# Substitutions in a nanobody against an integron-associated protein

The target is an integron-associated effector binding protein domain-containing protein from Thermodesulfobacteriota.

Target sequence, possibly a single domain: MARKKLEESEYEAYFDSLSKGMKEQVAEIEVMAVGIMDKEQTGWIPCYGISYDPPEKTISIMCEYIDHNIKKPREVWVKESDSGIAAIEITGAEGYIHLLKFKEPVAI

Starting nanobody, numbered sequentially: EVQLVESGGGLVQPGRSLTLSCAASGFTFSDAIMGWYRQAPGKQRELVAAIYSEYINYADSVKGRFTISRDNAKNSIYLQMNSLRPEDTALYYCAAFDFDTYEKYWGQGTQVTVSS

This is the structural model for those sequences.
Amino acid sequence: MARKKLEESEYEAYFDSLSKGMKEQVAEIEVMAVGIMDKEQTGWIPCYGISYDPPEKTISIMCEYIDHNIKKPREVWVKESDSGIAAIEITGAEGYIHLLKFKEPVAI
Amino acid sequence: EVQLVESGGGLVQPGRSLTLSCAASGFTFSDAIMGWYRQAPGKQRELVAAIYSEYINYADSVKGRFTISRDNAKNSIYLQMNSLRPEDTALYYCAAFDFDTYEKYWGQGTQVTVSS
């Protein structure tokens, strides 16, 4: 699998496209601080979409009973496999790393 | 296989300096989160310093005294420890988070003892 960095100008359209492939997708959100390699995680839960709001500079991940918001993301990397996108890796403004891992790769 | 090999520990007097090194292999080093943790007897393992891309994080107890650095060409991280105190006595571990596996890896540790 290869990691690919997105430019901020690509976030909104990329996430909108990815969300269309996320019908009934199960994912796990893990959050870790850079420098604290202990992580918090949701476990595998149904997730419905991911979006980017350019005016507010906020990535939103919408899952069952959880709206996970990441403000002023610094870097976004996508992990590509032969069958689709396996994960999204987001670095927040305060050095937190948010991993959105899909149980099955999402086709774009 | 991932390997993290620490070196540079030893016995030093308070106020002196040491440099720790960690040589890494078996993963994409330049993309990884790398760090130093320490564990004193009877205490939990705690973060000392970590580095990822342009981001560096230090424990409050070592800010201004310790400096982490990274050399991607040598697959190595370093910890410059200045103004050492008896409270810095611990087993120091190199640690890595590998974005290929999403797993955390630990070295065997190197002992630092600060004593008169």

All structures here are computed rather than measured, so read every effect on binding as a prediction.

## The CDR2 edge

Problem: What is the effect of tyrosine in place of the binder's Glu54?

Solution: Predicted binding is about the same, and the start remains the working design. Glu54 has no stable partner, whereas tyrosine lies against target Arg74 and Glu75. Losses elsewhere may offset this, including hydrogen bonds to the target backbone at Val34 and Met37.

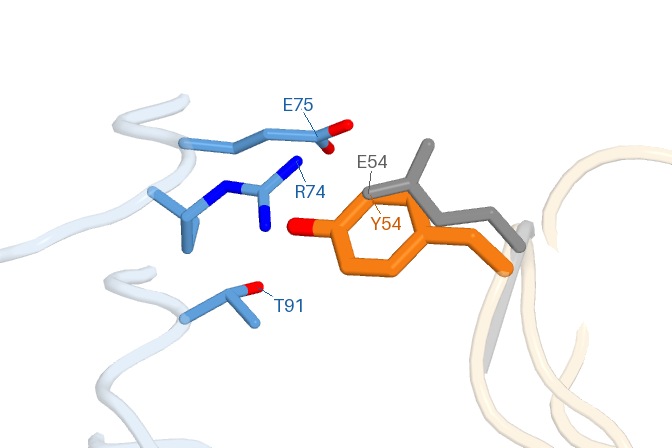
Tyrosine (new, orange) in place of Glu54 (old, gray), with target Arg74, Glu75 and Thr91 in blue. In every panel, a dashed line is a polar contact in that particular model; some don't hold up in repeat predictions, and the text doesn't count them.

Problem: What about leucine in place of Tyr55?

Solution: The predicted effect is neutral, and Tyr55 stays. Leucine still touches target Arg74 and trades target Thr91 for Val34, apparently an even exchange of nonpolar contact.

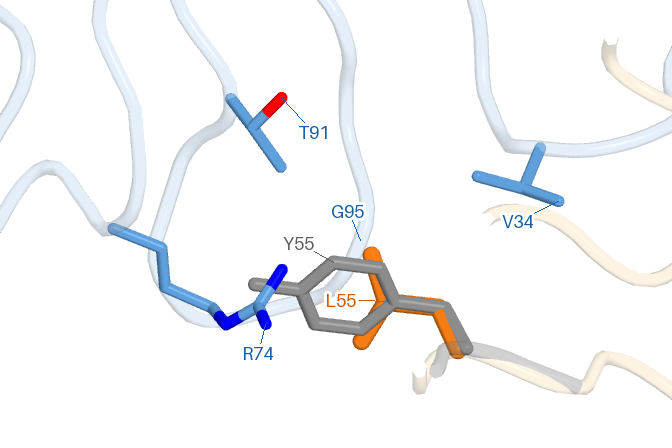
Leucine in place of Tyr55, near target Val34, Arg74 and Thr91.

Problem: How does a mutant fare with glutamate in place of Tyr52 and tyrosine in place of Asn57?

Solution: It is a far poorer predicted binder, with no reliable placement on the target. Tyr52 had covered target Val34 and Ile97, while Asn57 hydrogen-bonded to that valine's backbone. A charge on this hydrophobic patch, the lost amide, or both could be responsible.

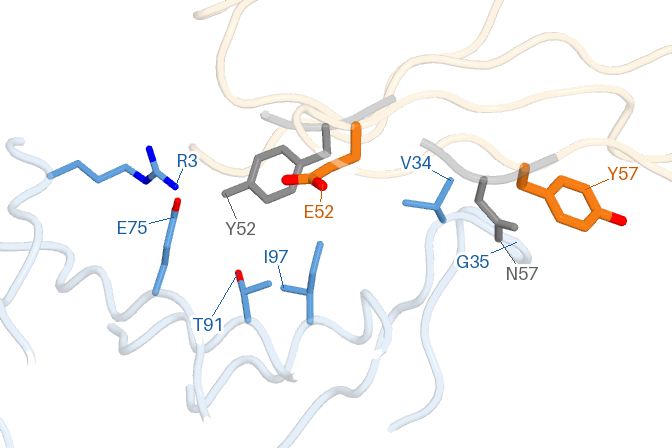
Glutamate in place of Tyr52 and tyrosine in place of Asn57, near target Val34, Gly35 and Ile97.

## CDR3 and the target's strands

Problem: What follows from histidine in place of Asp100 and phenylalanine in place of Tyr102?

Solution: The pair is predicted to weaken binding greatly, leaving the complex uncertain. In the working design, Asp100's backbone bonds to target Lys79. Tyr102 nestles among target Lys79, Ala87, Glu89, Leu99 and Lys101 and hydrogen-bonds to the glutamate. Phenylalanine lacks the hydroxyl for that bond, a plausible cause.

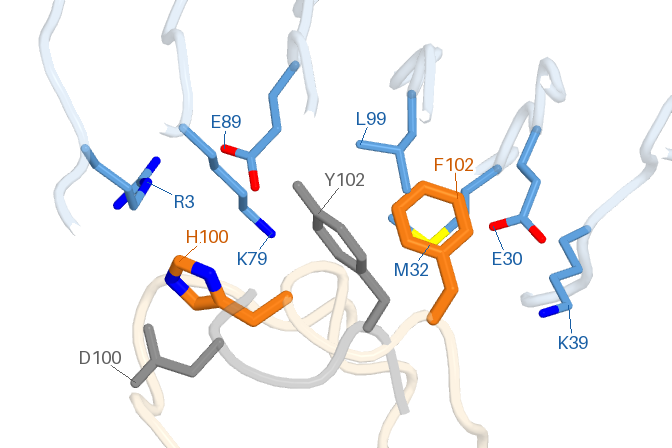
Histidine in place of Asp100 and phenylalanine in place of Tyr102, near target Lys79, Glu89 and Leu99.

Problem: What about alanine in place of the binder's Gly35, with asparagine in place of Tyr102?

Solution: This mutant is much less likely to bind, by the model, and finds no dependable position. The glycine has no lasting target contact. Asparagine is polar but probably too short to fill tyrosine's site, although alanine may contribute to the loss.

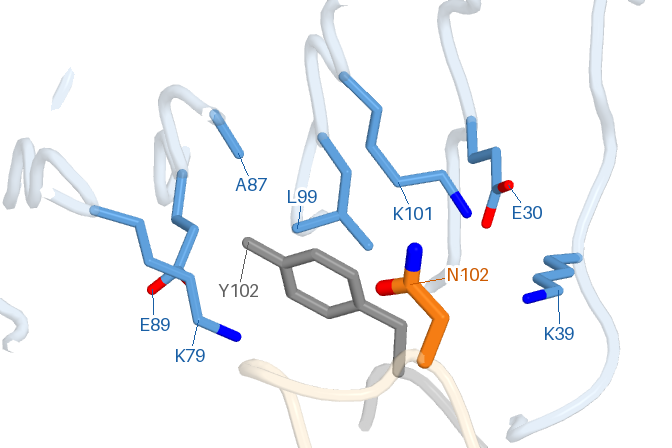
Asparagine in place of Tyr102, overlaid on the earlier pose near target Lys79, Glu89 and Leu99.

Problem: How does tryptophan in place of Asp31 combine with phenylalanine in place of Tyr102?

Solution: The predicted effect is negative, and the new contacts are uncertain. The substitutions remove both the carboxylate that pairs with target Arg3 and the hydroxyl that bonds to target Glu89. Either loss could matter.

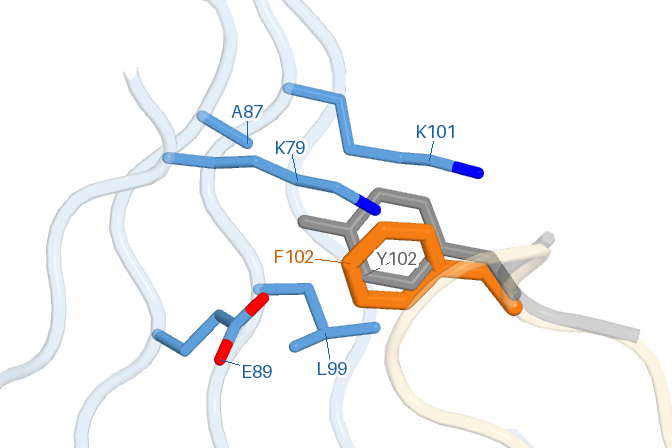
Phenylalanine in place of Tyr102, overlaid on the earlier pose near target Lys79, Glu89 and Lys101.

Problem: And valine in place of Ser53, with phenylalanine in place of Tyr102?

Solution: The mutant is a much poorer predicted binder, with no convincing fit. Ser53 only grazes target Glu75, so suspicion falls again on the missing tyrosine hydroxyl, though phenylalanine is not tested alone. The working design is still the start.

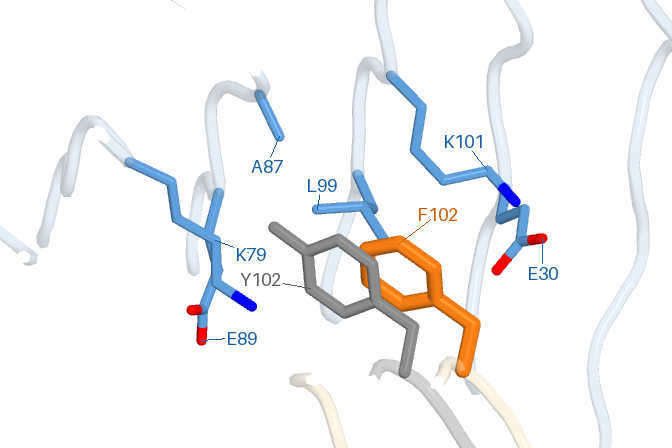
Phenylalanine in place of Tyr102, near target Ala87, Glu89 and Leu99.

## Around the target's Val34–Met37 loop, Arg74 and Arg3

Problem: What happens with glutamate in place of the binder's Gly35 and tryptophan in place of Glu54?

Solution: The pair is predicted to strengthen binding and joins the working design. Neither old residue holds a steady contact. Glutamate now bonds to the backbone of target Gly35, and tryptophan spreads over target Arg74 and Thr91, its broad ring well suited to arginine. These gains seem to outweigh losses such as binder Tyr37's bond to the target Met37 backbone.

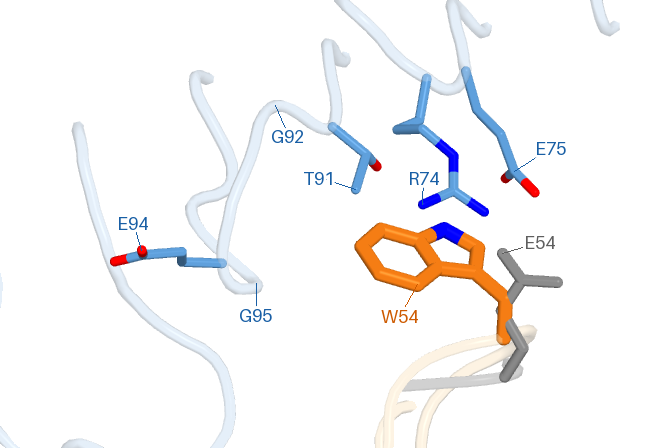
Tryptophan in place of Glu54, near target Arg74 and Thr91.

Problem: What does aspartate in place of Thr101 do?

Solution: Predicted binding hardly moves, so the substitution is set aside. Both residues merely brush target Lys79, and the added charge forms no salt bridge.

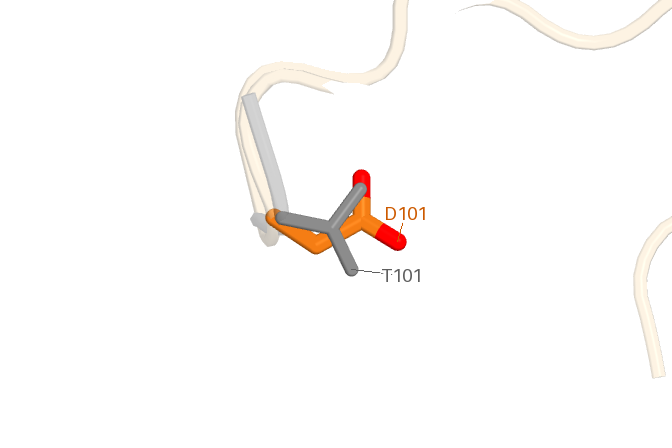
Aspartate in place of Thr101, with no target residue close enough to draw.

Problem: What about serine in place of Asp31 and asparagine in place of Asp100?

Solution: The predicted effect is strongly negative, and no trustworthy complex emerges. Two negative charges disappear beside target Arg3 and Lys79. Since residue 100 bonds through its backbone, losing Asp31's salt bridge is the likelier cause.

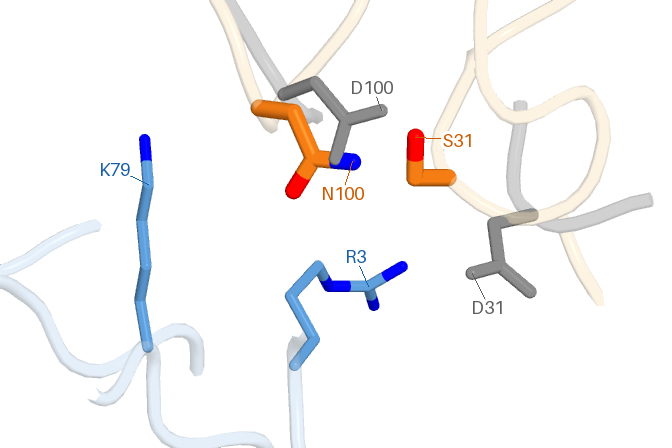
Serine in place of Asp31 and asparagine in place of Asp100, near target Arg3 and Lys79.

Problem: How does the binder respond to asparagine in place of Glu35 and phenylalanine in place of Asp100?

Solution: It is about as likely to bind, by the model, and neither substitution is kept. Asparagine retains the bond to target Gly35 and also reaches target Val34 and Met37. Phenylalanine preserves the backbone bond to target Lys79 and meets target Arg3. Trp54 slips off target Thr91, but the contacts do not fully explain the tie.

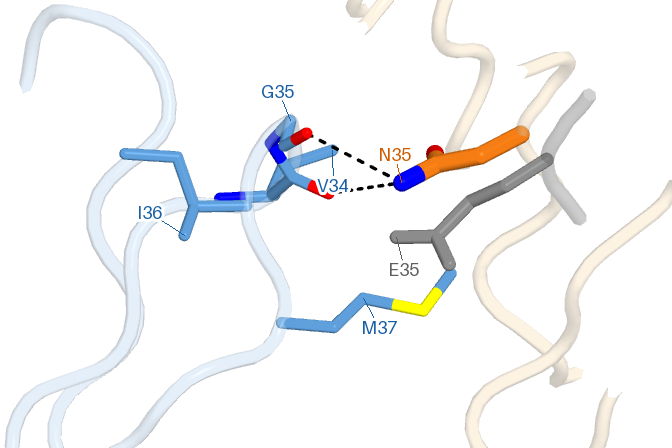
Asparagine in place of Glu35, beside target Val34, Gly35 and Met37.

Problem: What results from aspartate in place of Thr101 and tryptophan in place of Lys104?

Solution: The mutant is a better predicted binder and becomes the working design. Lys104 had only skimmed target Ile36 and Met37, whereas tryptophan rests on target Met32 and Met37, whose flexible, nonpolar side chains suit aromatic rings. Asp101 remains peripheral and was neutral alone, so tryptophan probably supplies the gain.

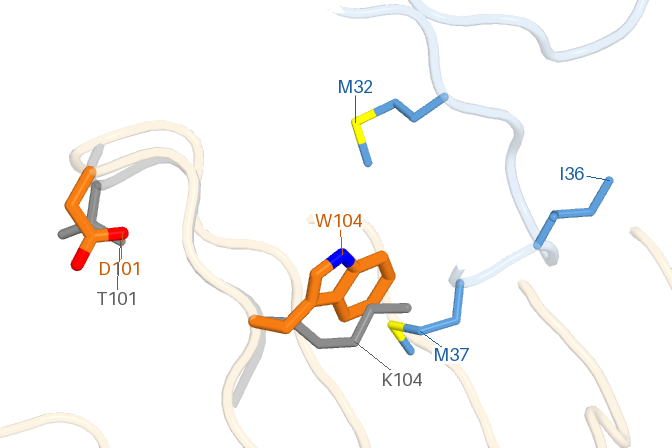
Aspartate in place of Thr101 and tryptophan in place of Lys104, with target Met32, Ile36 and Met37.

Problem: What about threonine in place of Asp31 and methionine in place of Tyr102?

Solution: Binding is predicted to weaken sharply, with no clear bound arrangement. Threonine cannot form the salt bridge to target Arg3, and methionine cannot reproduce tyrosine's hydrogen bonds to target Lys79 and Glu89. Their separate costs are unknown.

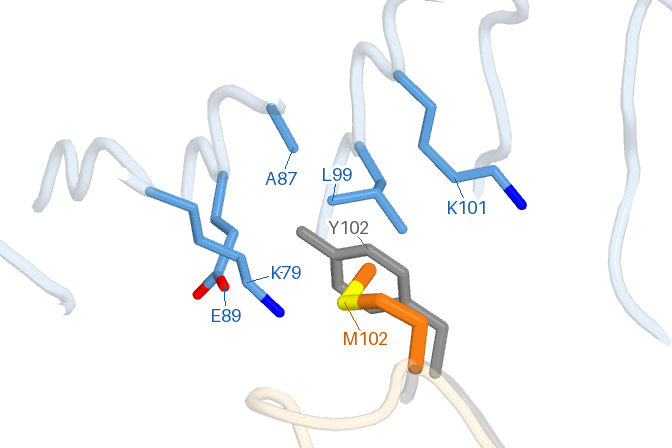
Methionine in place of Tyr102, near target Lys79, Glu89 and Leu99.

Problem: What is the effect of glycine in place of Glu35, restoring the starting residue?

Solution: The predicted effect is strongly positive, and this mutant becomes the working design. Glutamate's bond to the target Gly35 backbone goes, but binder Tyr37 now bonds there. Tyr52 also gains a hydrogen bond to target Arg3, and Tyr55 one to the target Glu94 backbone. Removing a bulky charge may let these neighbors settle, which suggests that Trp54 drove the earlier paired gain.

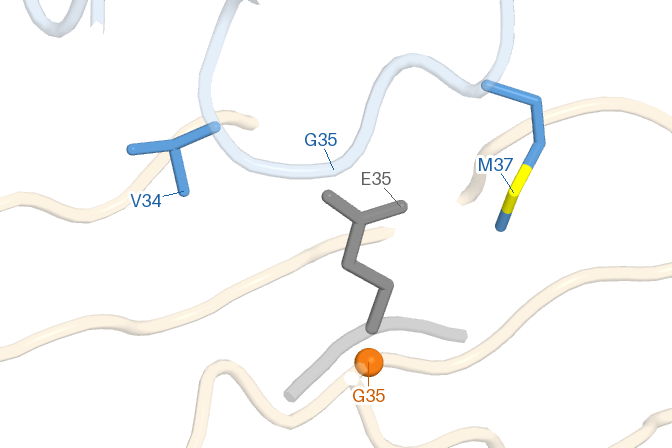
Glycine in place of Glu35, beside target Val34, Gly35 and Met37.

## The CDR3 aromatic rings

Problem: How does glutamine in place of Tyr102 fare?

Solution: The mutant is far less likely to bind, by the model. Glutamine bonds to target Lys39 and abandons tyrosine's contacts with target Lys79, Glu89, Leu99 and Lys101. Binder Phe99 and Asp100 lose contacts too. This single substitution isolates the importance of Tyr102, which appears to anchor the loop.

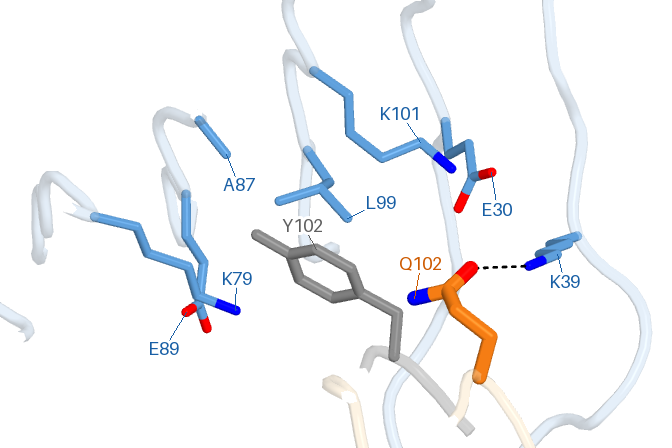
Glutamine in place of Tyr102, near target Lys39, Lys79 and Glu89.

Problem: What follows from leucine in place of Phe99 and lysine in place of Trp104?

Solution: The result is a far poorer predicted binder whose position is unresolved. Phe99 had pressed against target Arg3, Glu89 and Ile97, and Trp104 against target Gly35 and Met37. Losing both rings probably loosens both patches.

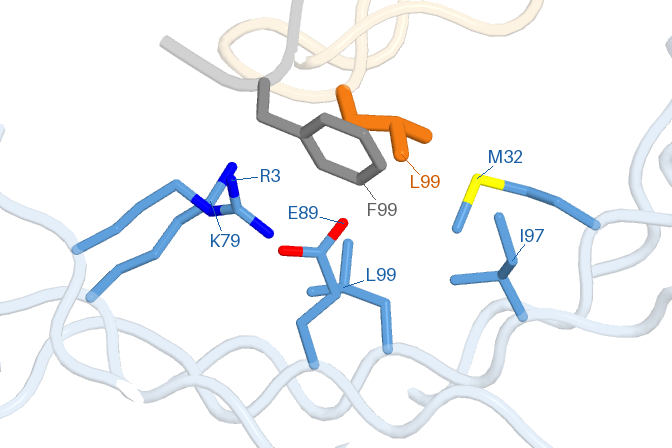
Leucine in place of Phe99, near target Arg3, Glu89 and Ile97.

Problem: What about tyrosine in place of Phe99 and aspartate in place of Trp104?

Solution: The pair is predicted to weaken binding and is not kept. Tyrosine preserves phenylalanine's contacts except with target Ile97, while aspartate touches target Met37 but loses target Gly35. Added polarity may suit either hydrophobic patch poorly.

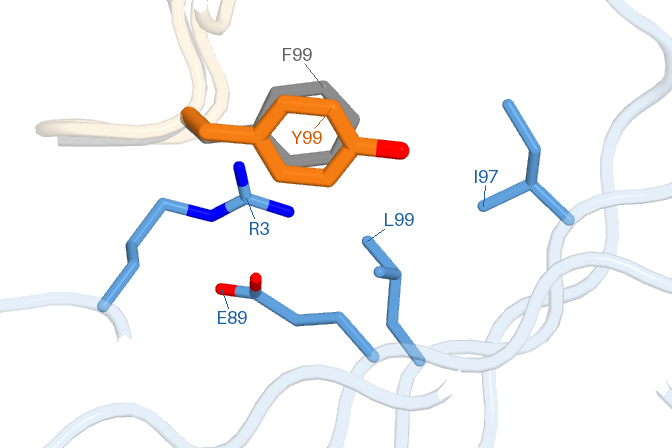
Tyrosine in place of Phe99, near target Arg3, Glu89 and Ile97.

## The whole interface

The best design carries tryptophan in place of Glu54, aspartate in place of Thr101 and tryptophan in place of Lys104. It is a far better predicted binder than the start, with a confidently modelled interface.

Final sequence: EVQLVESGGGLVQPGRSLTLSCAASGFTFSDAIMGWYRQAPGKQRELVAAIYSWYINYADSVKGRFTISRDNAKNSIYLQMNSLRPEDTALYYCAAFDFDDYEWYWGQGTQVTVSS

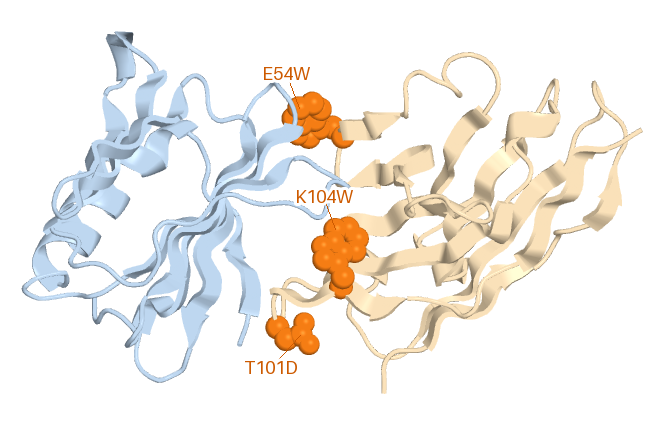
The final complex, with the target pale blue, the binder pale orange and the substituted side chains as orange spheres.

The predictions favor an aromatic binding face held by a few polar bonds. On the target's strands, they favor Tyr102, with its ring and its hydroxyl for target Glu89. Paired substitutions also lend support to Phe99 and Tyr52 over target Ile97, Asn57 at the target Val34 backbone, and an acidic residue 31 opposite target Arg3. Tryptophans are preferred at 54, against target Arg74, and at 104, against target Met37. Binder positions 55, 100 and 101 tolerate some change.

The predictions also favor glycine over glutamate at binder position 35, even at the cost of that residue's hydrogen bond. They argue against replacing Tyr102 and, less directly, against neutralizing Asp31 or exchanging the rings on hydrophobic patches for charged side chains.